# Nanobody variants against the trigger factor FKBP-type domain

The target is the FKBP-type PPIase domain of trigger factor from Wolbachia pipientis wMel.

Target sequence: GDKLIIDFEGRIRNKLFQGGSSKNFAVNLGSGTFINGFEDQLTGMKKGETKNFKLKFPENYQAISLAGQEADFSVRVNEIQIAKDF

Starting nanobody, numbered sequentially like the target: QVQLQESGGGLVQAGGSLRLSCAASGSSEPPAQMGWYRQAPGKEREFVAAITSEGITKYADSVKGRFTISRDNAKNTVYLQMNSLKPEDTAVYYCAVLIRAPLRDLYWGQGTQVTVSS

Backbone model:
């Protein structure tokens, strides 16, 4: 799949949680690097687009303060890189 | 690229203490969570303790009251003080780091052996 360079922020009850934000983070769509549903939200996004969405962390998520909680994410696509043959 | 360097393992008699350390390099920001898992021969890897960048902690029931986890965010280093060690604590101890939520997977160290003799 395509490679996206994104900024993202996560909030719980309208407050940023530490470790839930990053700038210029590389995502290979379909890689499974993120929790379920996160990469699905990025599918079809265009360069410069911002999307807001909610996701629930799995009940067994290894982050002890986030497991089972719902978070609001804001993601901006800074760059889209298609496989070099395109 | 994040690299984890564990230290502090060794051989100790029952009732003794050890302090484990794990430094995370290759990351400019404090990891969202750092922690320890352990694996005894023939058993599955099990959770021991974790601490968030905000200082929230969790311990496995088997180590509560005996082990203390702490971290130094400036050094990206997590510590595990292990007191009142028992032969049952014998295992390879692995440093485990969650760099960012919402990432799925932990980064793992190579492990350090802790052996508690009776």
């Amino acid at each position: 799949g395509d490679k996206l360079i994104i900024d993202f922020e996560g909030r719980i009850r309208n407050k940023l949680f530490q470790g839930g934000s990053s700038k210029n983070f590389a995502v290979n769509l379909g890689s499974g690097t993120f929790i379920n549903g996160f990469e699905d939200q990025l599918t079809g996004m265009k360069k410069g687009e911002t999307k807001n969405f909610k996701l629930k962390f799995p009940e067994n998520y290894q982050a002890i303060s986030l497991a089972g909680q719902e978070a609001d994410f804001s993601v901006r696509v800074n760059e889209i890189q298609i496989a070099k043959d395109f | 690229q994040v690299q984890l360097q564990e230290s502090g393992g060794g051989l100790v008699q029952a009732g003794g203490s050890l302090r484990l350390s794990c430094a995370a390099s290759g990351s400019s920001e404090p990891p969202a969570q750092m922690g320890w898992y352990r694996q005894a021969p023939g058993k599955e890897r099990e959770f021991v303790a974790a601490i968030t960048s905000e200082g929230i902690t969790k311990y496995a029931d088997s180590v509560k009251g005996r082990f203390t986890i702490s971290r130094d965010n400036a050094k990206n280093t997590v510590y595990l003080q292990m007191n009142s060690l028992k032969p049952e604590d014998t295992a390879v101890y692995y440093c485990a780091v969650l760099i960012r939520a919402p990432l799925r997977d932990l980064y793992w160290g190579q492990g350090t052996q802790v052996t508690v003799s009776s």

Every structure here, and every gain, loss or lack of effect, is estimated by computation rather than measured.

## The CDR2 edge and the CDR3 tip

Ser53Arg, in the binder's CDR2, reduces predicted binding. Serine hydrogen-bonds to target Gln18, whereas arginine only grazes Gln18 and Gly19, and binder Ala32 loses its contact with target Gly19. The long side chain seems poorly matched to so close a partner.

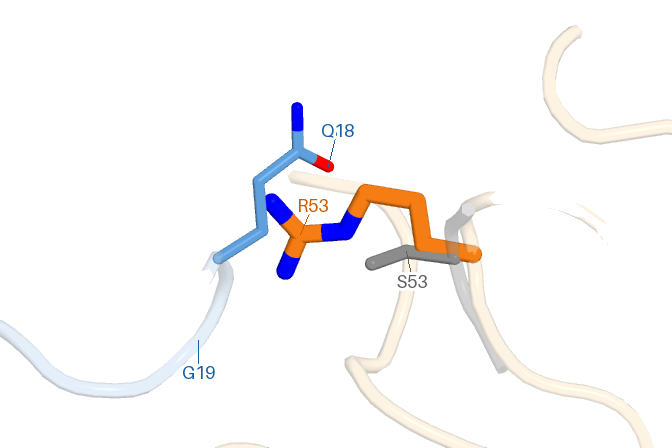
Ser53Arg beside target Gln18 and Gly19, with the old side chain gray, the new one orange and target residues blue. In every panel, a dashed line is a polar contact in that particular model; some don't hold up in repeat predictions, and the text doesn't count them.

Ser53Thr, Ile56Leu and Lys58Val in CDR2, with Arg104Lys in CDR3, are strongly disfavored by the calculation. Thr53 lacks the hydrogen bond to target Gln18. Lys104 keeps the bonds to target Gly32 and Thr33 but drops those to Phe34, Asn36 and Gln62. These losses may contribute, though no single change can be blamed.

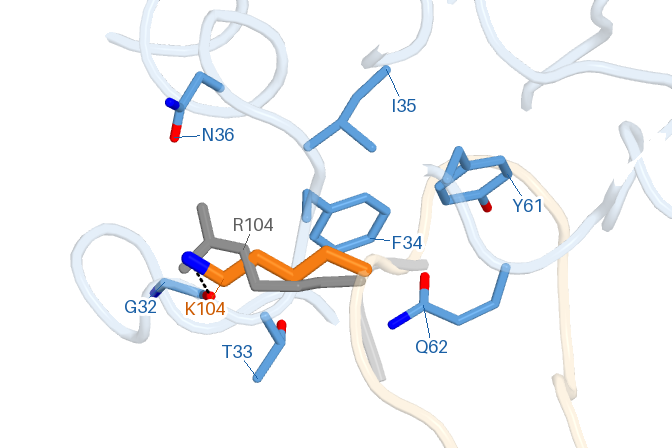
Arg104Lys among target Gly32 through Asn36, Tyr61 and Gln62.

With Pro102Lys, at the CDR3 tip, the nanobody is predicted to bind much more weakly. Proline nestles among target Phe8, Phe34, Phe38 and Phe73, and its backbone hydrogen-bonds to that of Ile35. The variant cannot be placed reliably, plausibly because this aromatic pocket suits a compact nonpolar ring far better than a flexible, charged chain.

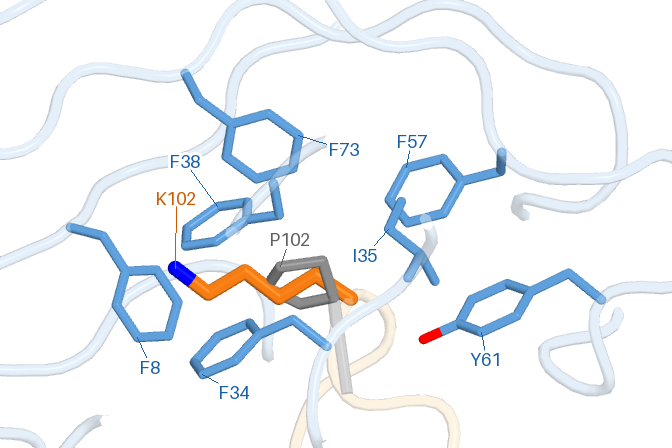
Pro102Lys overlaid on the template's pose, near target Phe8, Phe34, Phe38 and Phe73.

Combining Thr52Asn and Glu54Gln in CDR2 with Leu98Tyr and Asp105Arg in CDR3 greatly reduces predicted binding. In the template, still the starting design, Thr52 rests against target Ile64, and Leu98 against target Tyr61 and Ala63. Tyrosine might crowd that surface, but without a dependable model of the complex the cause stays open.

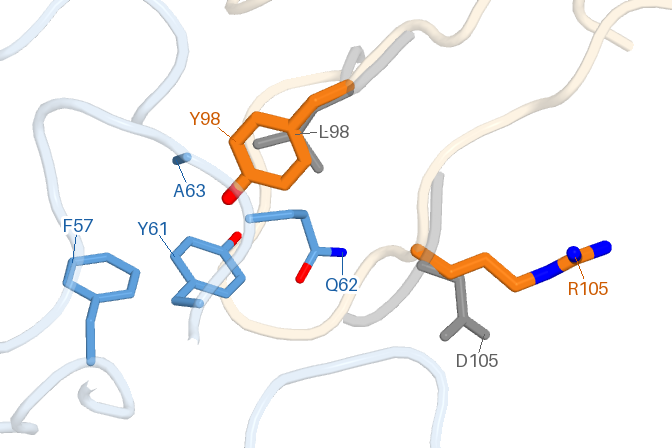
Asp105Arg and Leu98Tyr overlaid on the template's pose, near target Tyr61, Gln62 and Ala63.

Asp105Met in CDR3 is disfavored by the calculation. Both side chains make only marginal contact with target Thr33 and Gln62, so the contacts do not explain the decline.

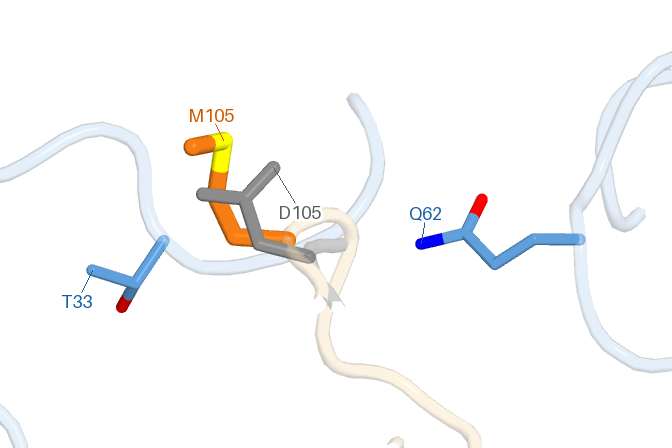
Asp105Met beside target Thr33 and Gln62.

Ser53Asn leaves predicted binding essentially unchanged, and the template keeps serine. Asparagine preserves the hydrogen bond to target Gln18 and also leans against that residue. Set beside the arginine result, this suggests that a short hydrogen-bonding side chain suits the site in this template.

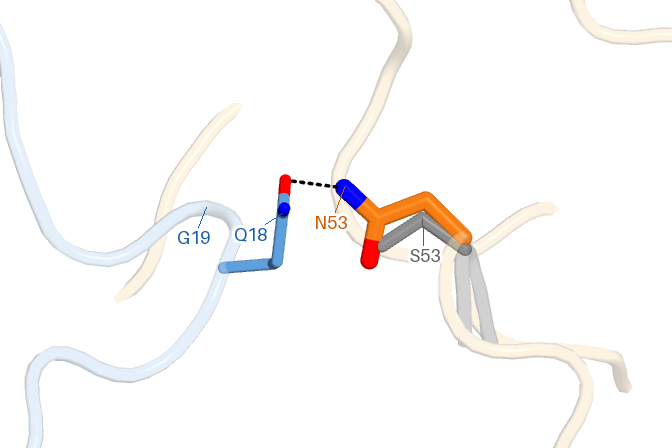
Ser53Asn beside target Gln18 and Gly19.

## The CDR3 flanks and neighboring loops

Gln33Arg in CDR1, Ala50Pro in CDR2, and Arg100Tyr and Arg104Ile in CDR3 together reduce predicted binding sharply. The template's Gln33 hydrogen-bonds to the target backbone at Gln62 and Ile64, while its Arg100 does so at Ser21 and its Arg104 at Gly32 and Phe34. No trustworthy arrangement emerges for the variant. Replacing these donors may be costly, and proline could also distort the start of CDR2.

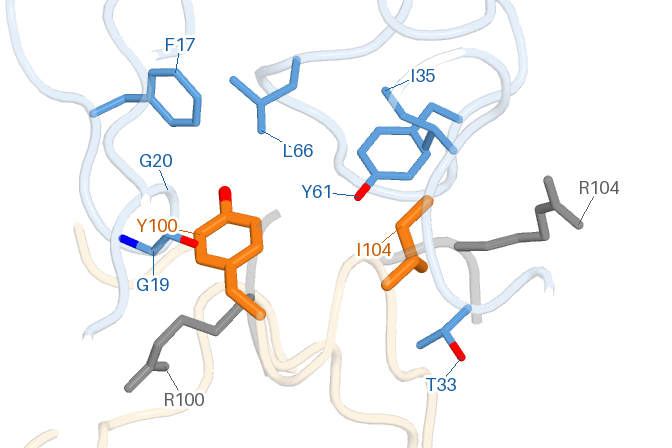
Arg104Ile and Arg100Tyr overlaid on the template's pose, near target Gly19, Gly20, Thr33 and Ile35.

The CDR3 variant Leu98Gln is predicted to bind more weakly. Glutamine stays against target Ala63 but trades leucine's nonpolar contact with Tyr61 for a hydrogen bond. Binder Ala32 and Arg100 both lose their packing against target Gly19, with Ala32 shifting to target Gln18. The new bond apparently does not repay the lost packing and the cost of taking an amide out of water.

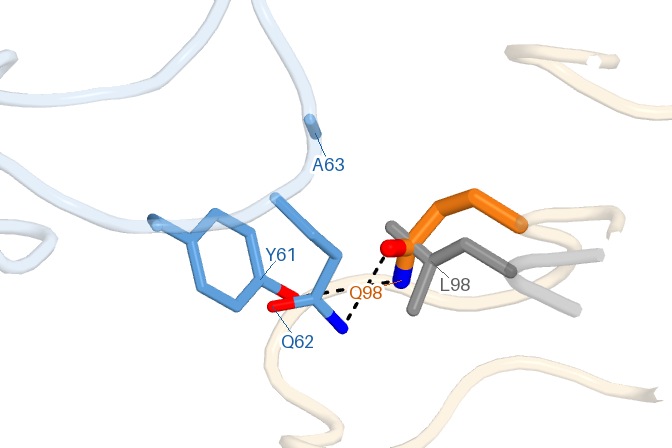
Leu98Gln against target Tyr61, Gln62 and Ala63.

The calculation strongly disfavors Ala50Met and Lys58Phe in CDR2 combined with Leu103Phe and Leu106Ile in CDR3. In the template, both CDR2 residues meet target Ile64, Leu103 lies against target Phe25 and Phe34, and Leu106 meets target Gln62. The variant's placement is uncertain, so crowding by the larger side chains is only a possibility.

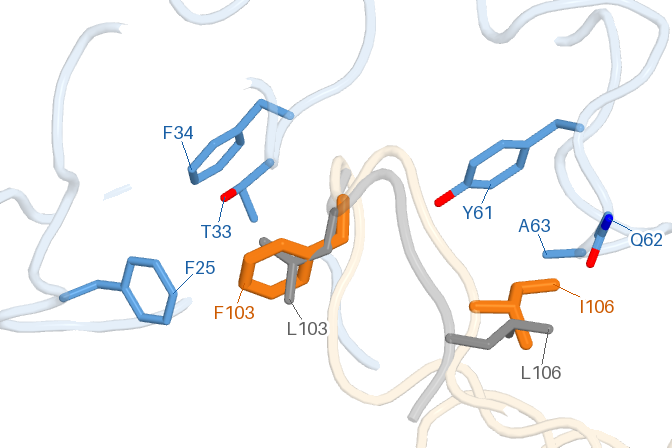
Leu103Phe and Leu106Ile with target Phe25, Phe34, Tyr61 and Gln62.

Ala32Gly, Thr57Pro, Arg100Gln and Ala101Trp, spread across the three CDRs, greatly reduce predicted binding. Tryptophan reaches beyond alanine's target partners Phe17 and Phe57 to Leu66 and Phe73, but binder Pro102 loses target Phe38 and Phe73. Gln100 holds no lasting contact, giving up arginine's bond to target Ser21. The bulky ring may displace its neighbor from the pocket, although the changes cannot be separated.

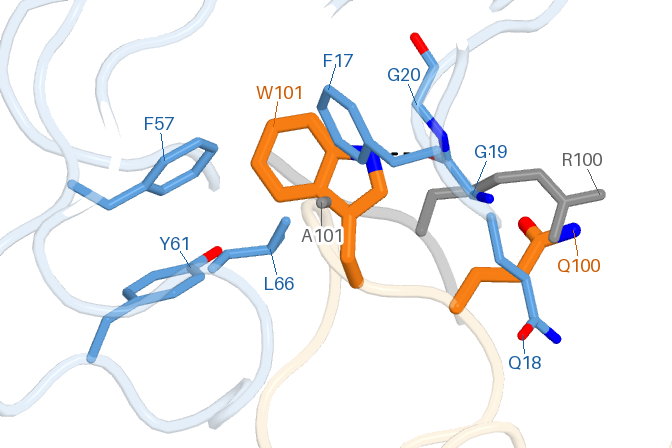
Ala101Trp and Arg100Gln near target Phe17, Gly19, Phe57 and Leu66.

A variant with Ala32Gly, Ala50Ser, Arg100Lys and Ala101Val is predicted to bind far more weakly. The template's Ala32, Arg100 and Ala101 converge on target Gly19, the last through a bond between backbones, while its Ala50 meets target Ile64. The variant has no reliable bound structure. Several modest changes around one close-fitting loop may add up.

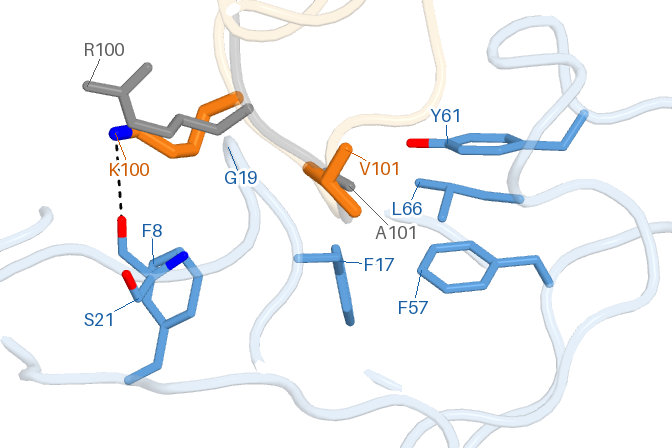
Ala101Val and Arg100Lys overlaid on the template's pose, near target Phe17, Gly19, Ser21 and Phe57.

Glu54Asp in CDR2 improves predicted binding, and this variant becomes the template. The shorter side chain keeps both the negative charge and the contact with target Gln18, while binder Glu29 gains a hydrogen bond to target Ser22. The benefit may therefore be indirect, through a small adjustment of the loops.

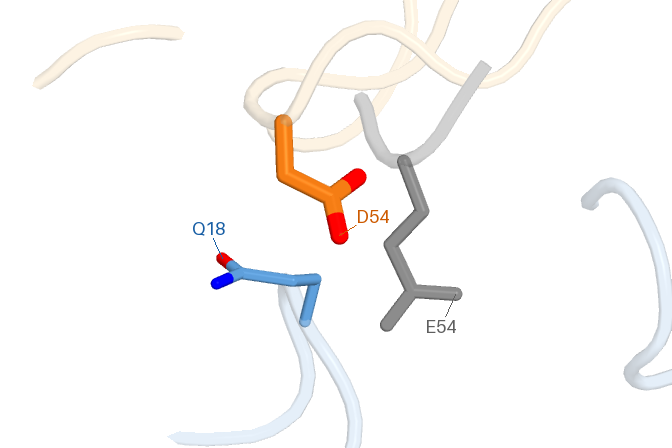
Glu54Asp beside target Gln18.

Leu98Ile, Ala101Pro, Arg104Lys and Leu106Pro, all in CDR3, are favored by the calculation and join Asp54 in the template. Proline lacks an amide hydrogen, and position 101 loses its backbone bond to target Gly19, but the ring touches Gly19 and Leu66 as well as Phe17 and Phe57. Lys104 retains the contacts that arginine has in the preceding template, with target Gly32, Thr33 and Phe34. Ile98 exchanges target Tyr61 for Gln62, which binder Pro106 also meets.

Elsewhere, binder Arg100 gains a hydrogen bond to the target's Gly19 backbone, and binder Pro30 a backbone bond to target Gln18, while the bonds from binder Glu29 and Ser53 disappear. Fuller packing and a stiffer loop could explain the gain, but the credit belongs to the set.

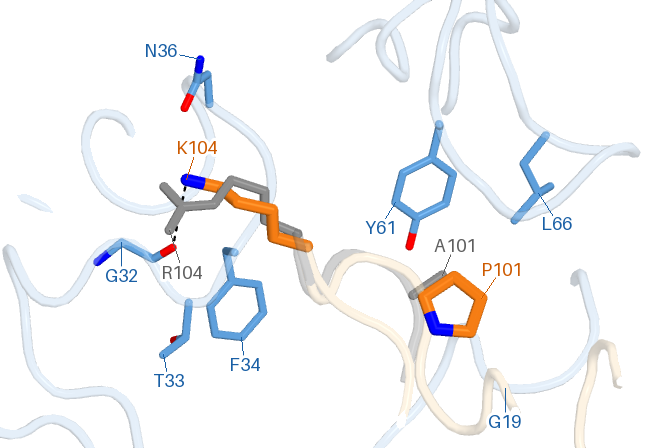
Ala101Pro and Arg104Lys near target Gly19, Gly32, Thr33, Phe34 and Leu66.

## The rim around target Phe34

Lys104Gly reduces predicted binding severely. The backbone bond to target Thr33 survives, but the side-chain bond to Gly32 and the contact with Phe34 vanish. Binder Arg100 also loses its bond to target Gly19 and its contacts with Phe8 and Ser22, despite gains at binder Ala50 and Pro102. Lysine and arginine both offer a long nonpolar stem ending in a donor, which this site appears to need.

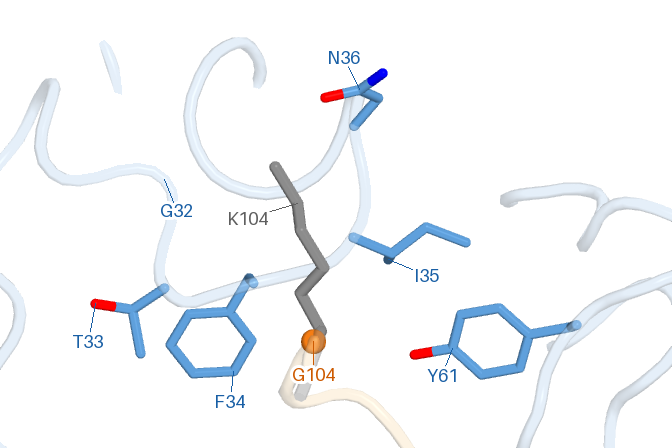
Lys104Gly beside target Gly32 through Asn36 and Tyr61.

Next door in CDR3, Leu103Tyr is disfavored by the calculation. Tyrosine keeps the contacts with target Phe25 and Phe34 and the backbone bond to Tyr61, and adds contact with Thr33. The contacts give no clear reason for the decline, though a larger, more polar ring may fit less comfortably.

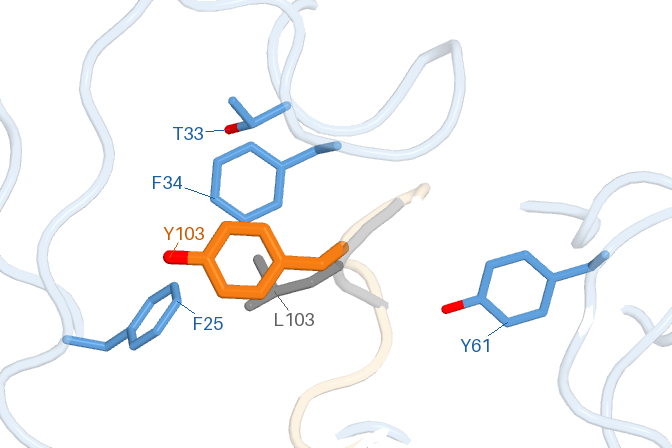
Leu103Tyr against target Phe25, Thr33, Phe34 and Tyr61.

## Along the target's Gln18 and Gln62 loops

Predicted binding is about the same with Pro30Asn in CDR1, so proline stays. Either residue hydrogen-bonds to target Gln18 through its backbone, which probably makes the side chain less important.

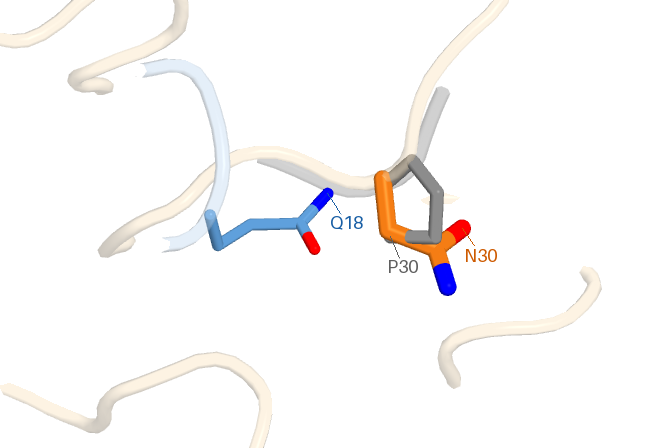
Pro30Asn beside target Gln18.

With Glu29Asn in CDR1, Ile56Val and Thr57Ile in CDR2, and Ile99His in CDR3, the binder is predicted to bind more weakly. Position 29 loses its faint contact with target Gln18 and Gly19, and the others still only skim target Ile64, Ser65 or Gly19. These peripheral differences leave the result largely unexplained.

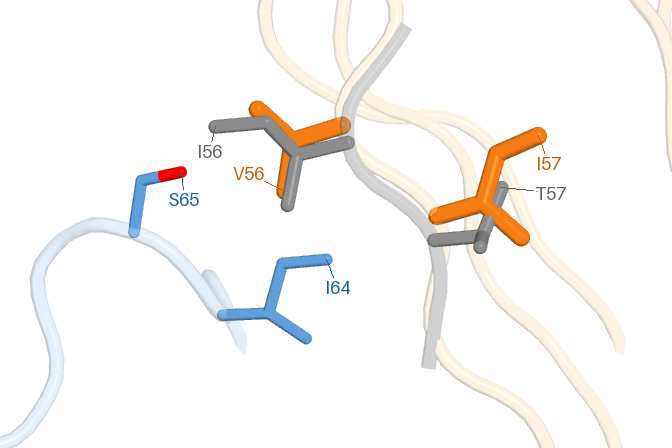
Ile56Val and Thr57Ile near target Ile64 and Ser65.

Ser53Tyr in CDR2, together with Ile98Val, Ile99Leu and Pro106Leu in CDR3, reduces predicted binding. Tyr53 makes fuller contact with target Gln18, positions 98 and 106 keep their partners, and binder Lys104 gains a bond to target Asn36. However, binder Arg100 loses target Phe8 and its bonds to the Gly19 and Ser21 backbone, which may outweigh those additions.

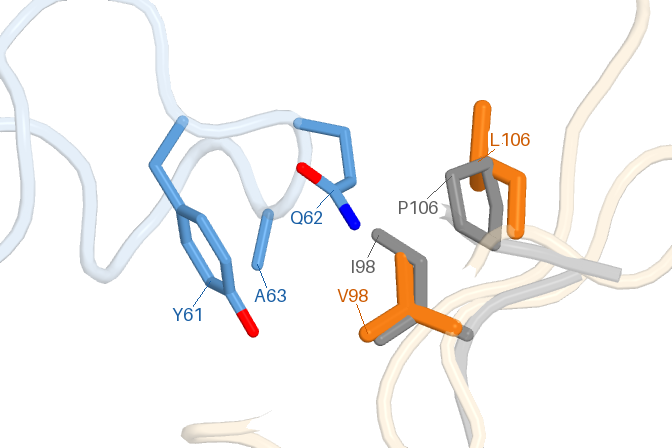
Ile98Val and Pro106Leu against target Tyr61, Gln62 and Ala63.

Arg100Leu in CDR3 is strongly disfavored by the calculation. Arginine lies along target Phe8, Gly19 and Ser22 and donates hydrogen bonds to the backbone of Gly19 and Ser21. Leucine's side chain cannot form such bonds and meets only target Phe25. This isolated change supports the inference that arginine's reach and polar tip anchor the loop.

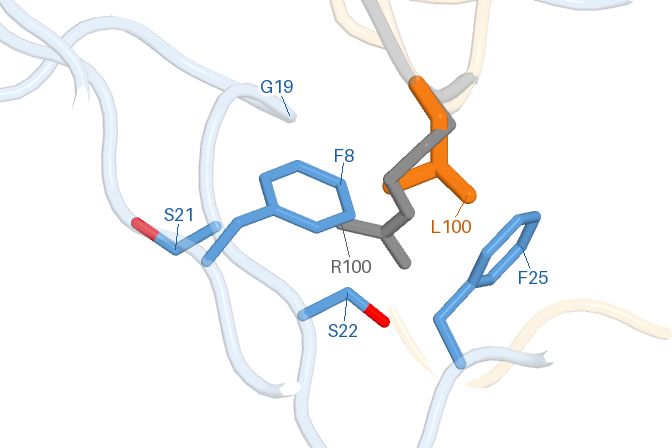
Arg100Leu among target Phe8, Gly19, Ser21, Ser22 and Phe25.

## The whole interface

The best design carries Glu54Asp, Leu98Ile, Ala101Pro, Arg104Lys and Leu106Pro. Its predicted binding is greatly improved over the start, and its interface is modelled with confidence.

Final sequence: QVQLQESGGGLVQAGGSLRLSCAASGSSEPPAQMGWYRQAPGKEREFVAAITSDGITKYADSVKGRFTISRDNAKNTVYLQMNSLKPEDTAVYYCAVIIRPPLKDPYWGQGTQVTVSS

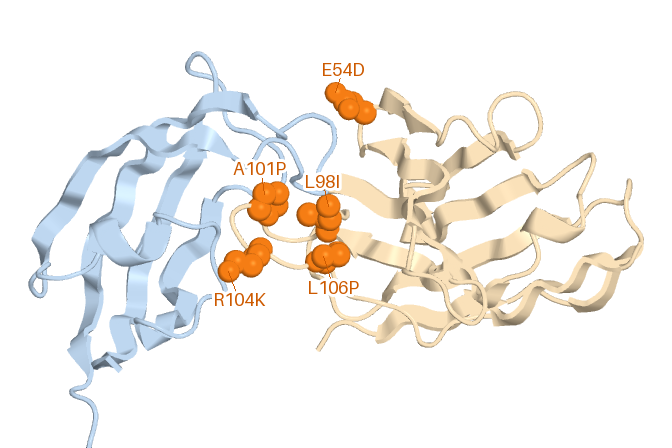
The final complex, with the target pale blue, the binder pale orange and side chains that differ from the start as orange spheres.

The predictions favor a binder whose CDR3 sets compact nonpolar residues into the target's phenylalanine-rich pocket: Pro101 against target Phe17, Phe57 and Leu66, Pro102 among target Phe8, Phe34, Phe38 and Phe73, and Leu103 against target Phe25 and Phe34. On either side they favor long, basic side chains that bond to the target backbone, with arginine at 100 and lysine or arginine at 104.

Around this core, the favored design holds the target's Gln62 to Ile64 stretch with an aliphatic residue at 98, Pro106 and the hydrogen-bonding Gln33, supported by binder Tyr37, Thr52 and Lys58. Near target Gln18, it uses short polar residues at 53 and 54.

The calculations argue against lysine at binder position 102, leucine at 100 and glycine at 104, and less strongly against tyrosine at 103, glutamine at 98, arginine at 53 and methionine at 105. Extra bulk or added contacts alone do not ensure tighter predicted binding, especially when the fit of Pro102 or the hydrogen bonds of Arg100 are lost in exchange.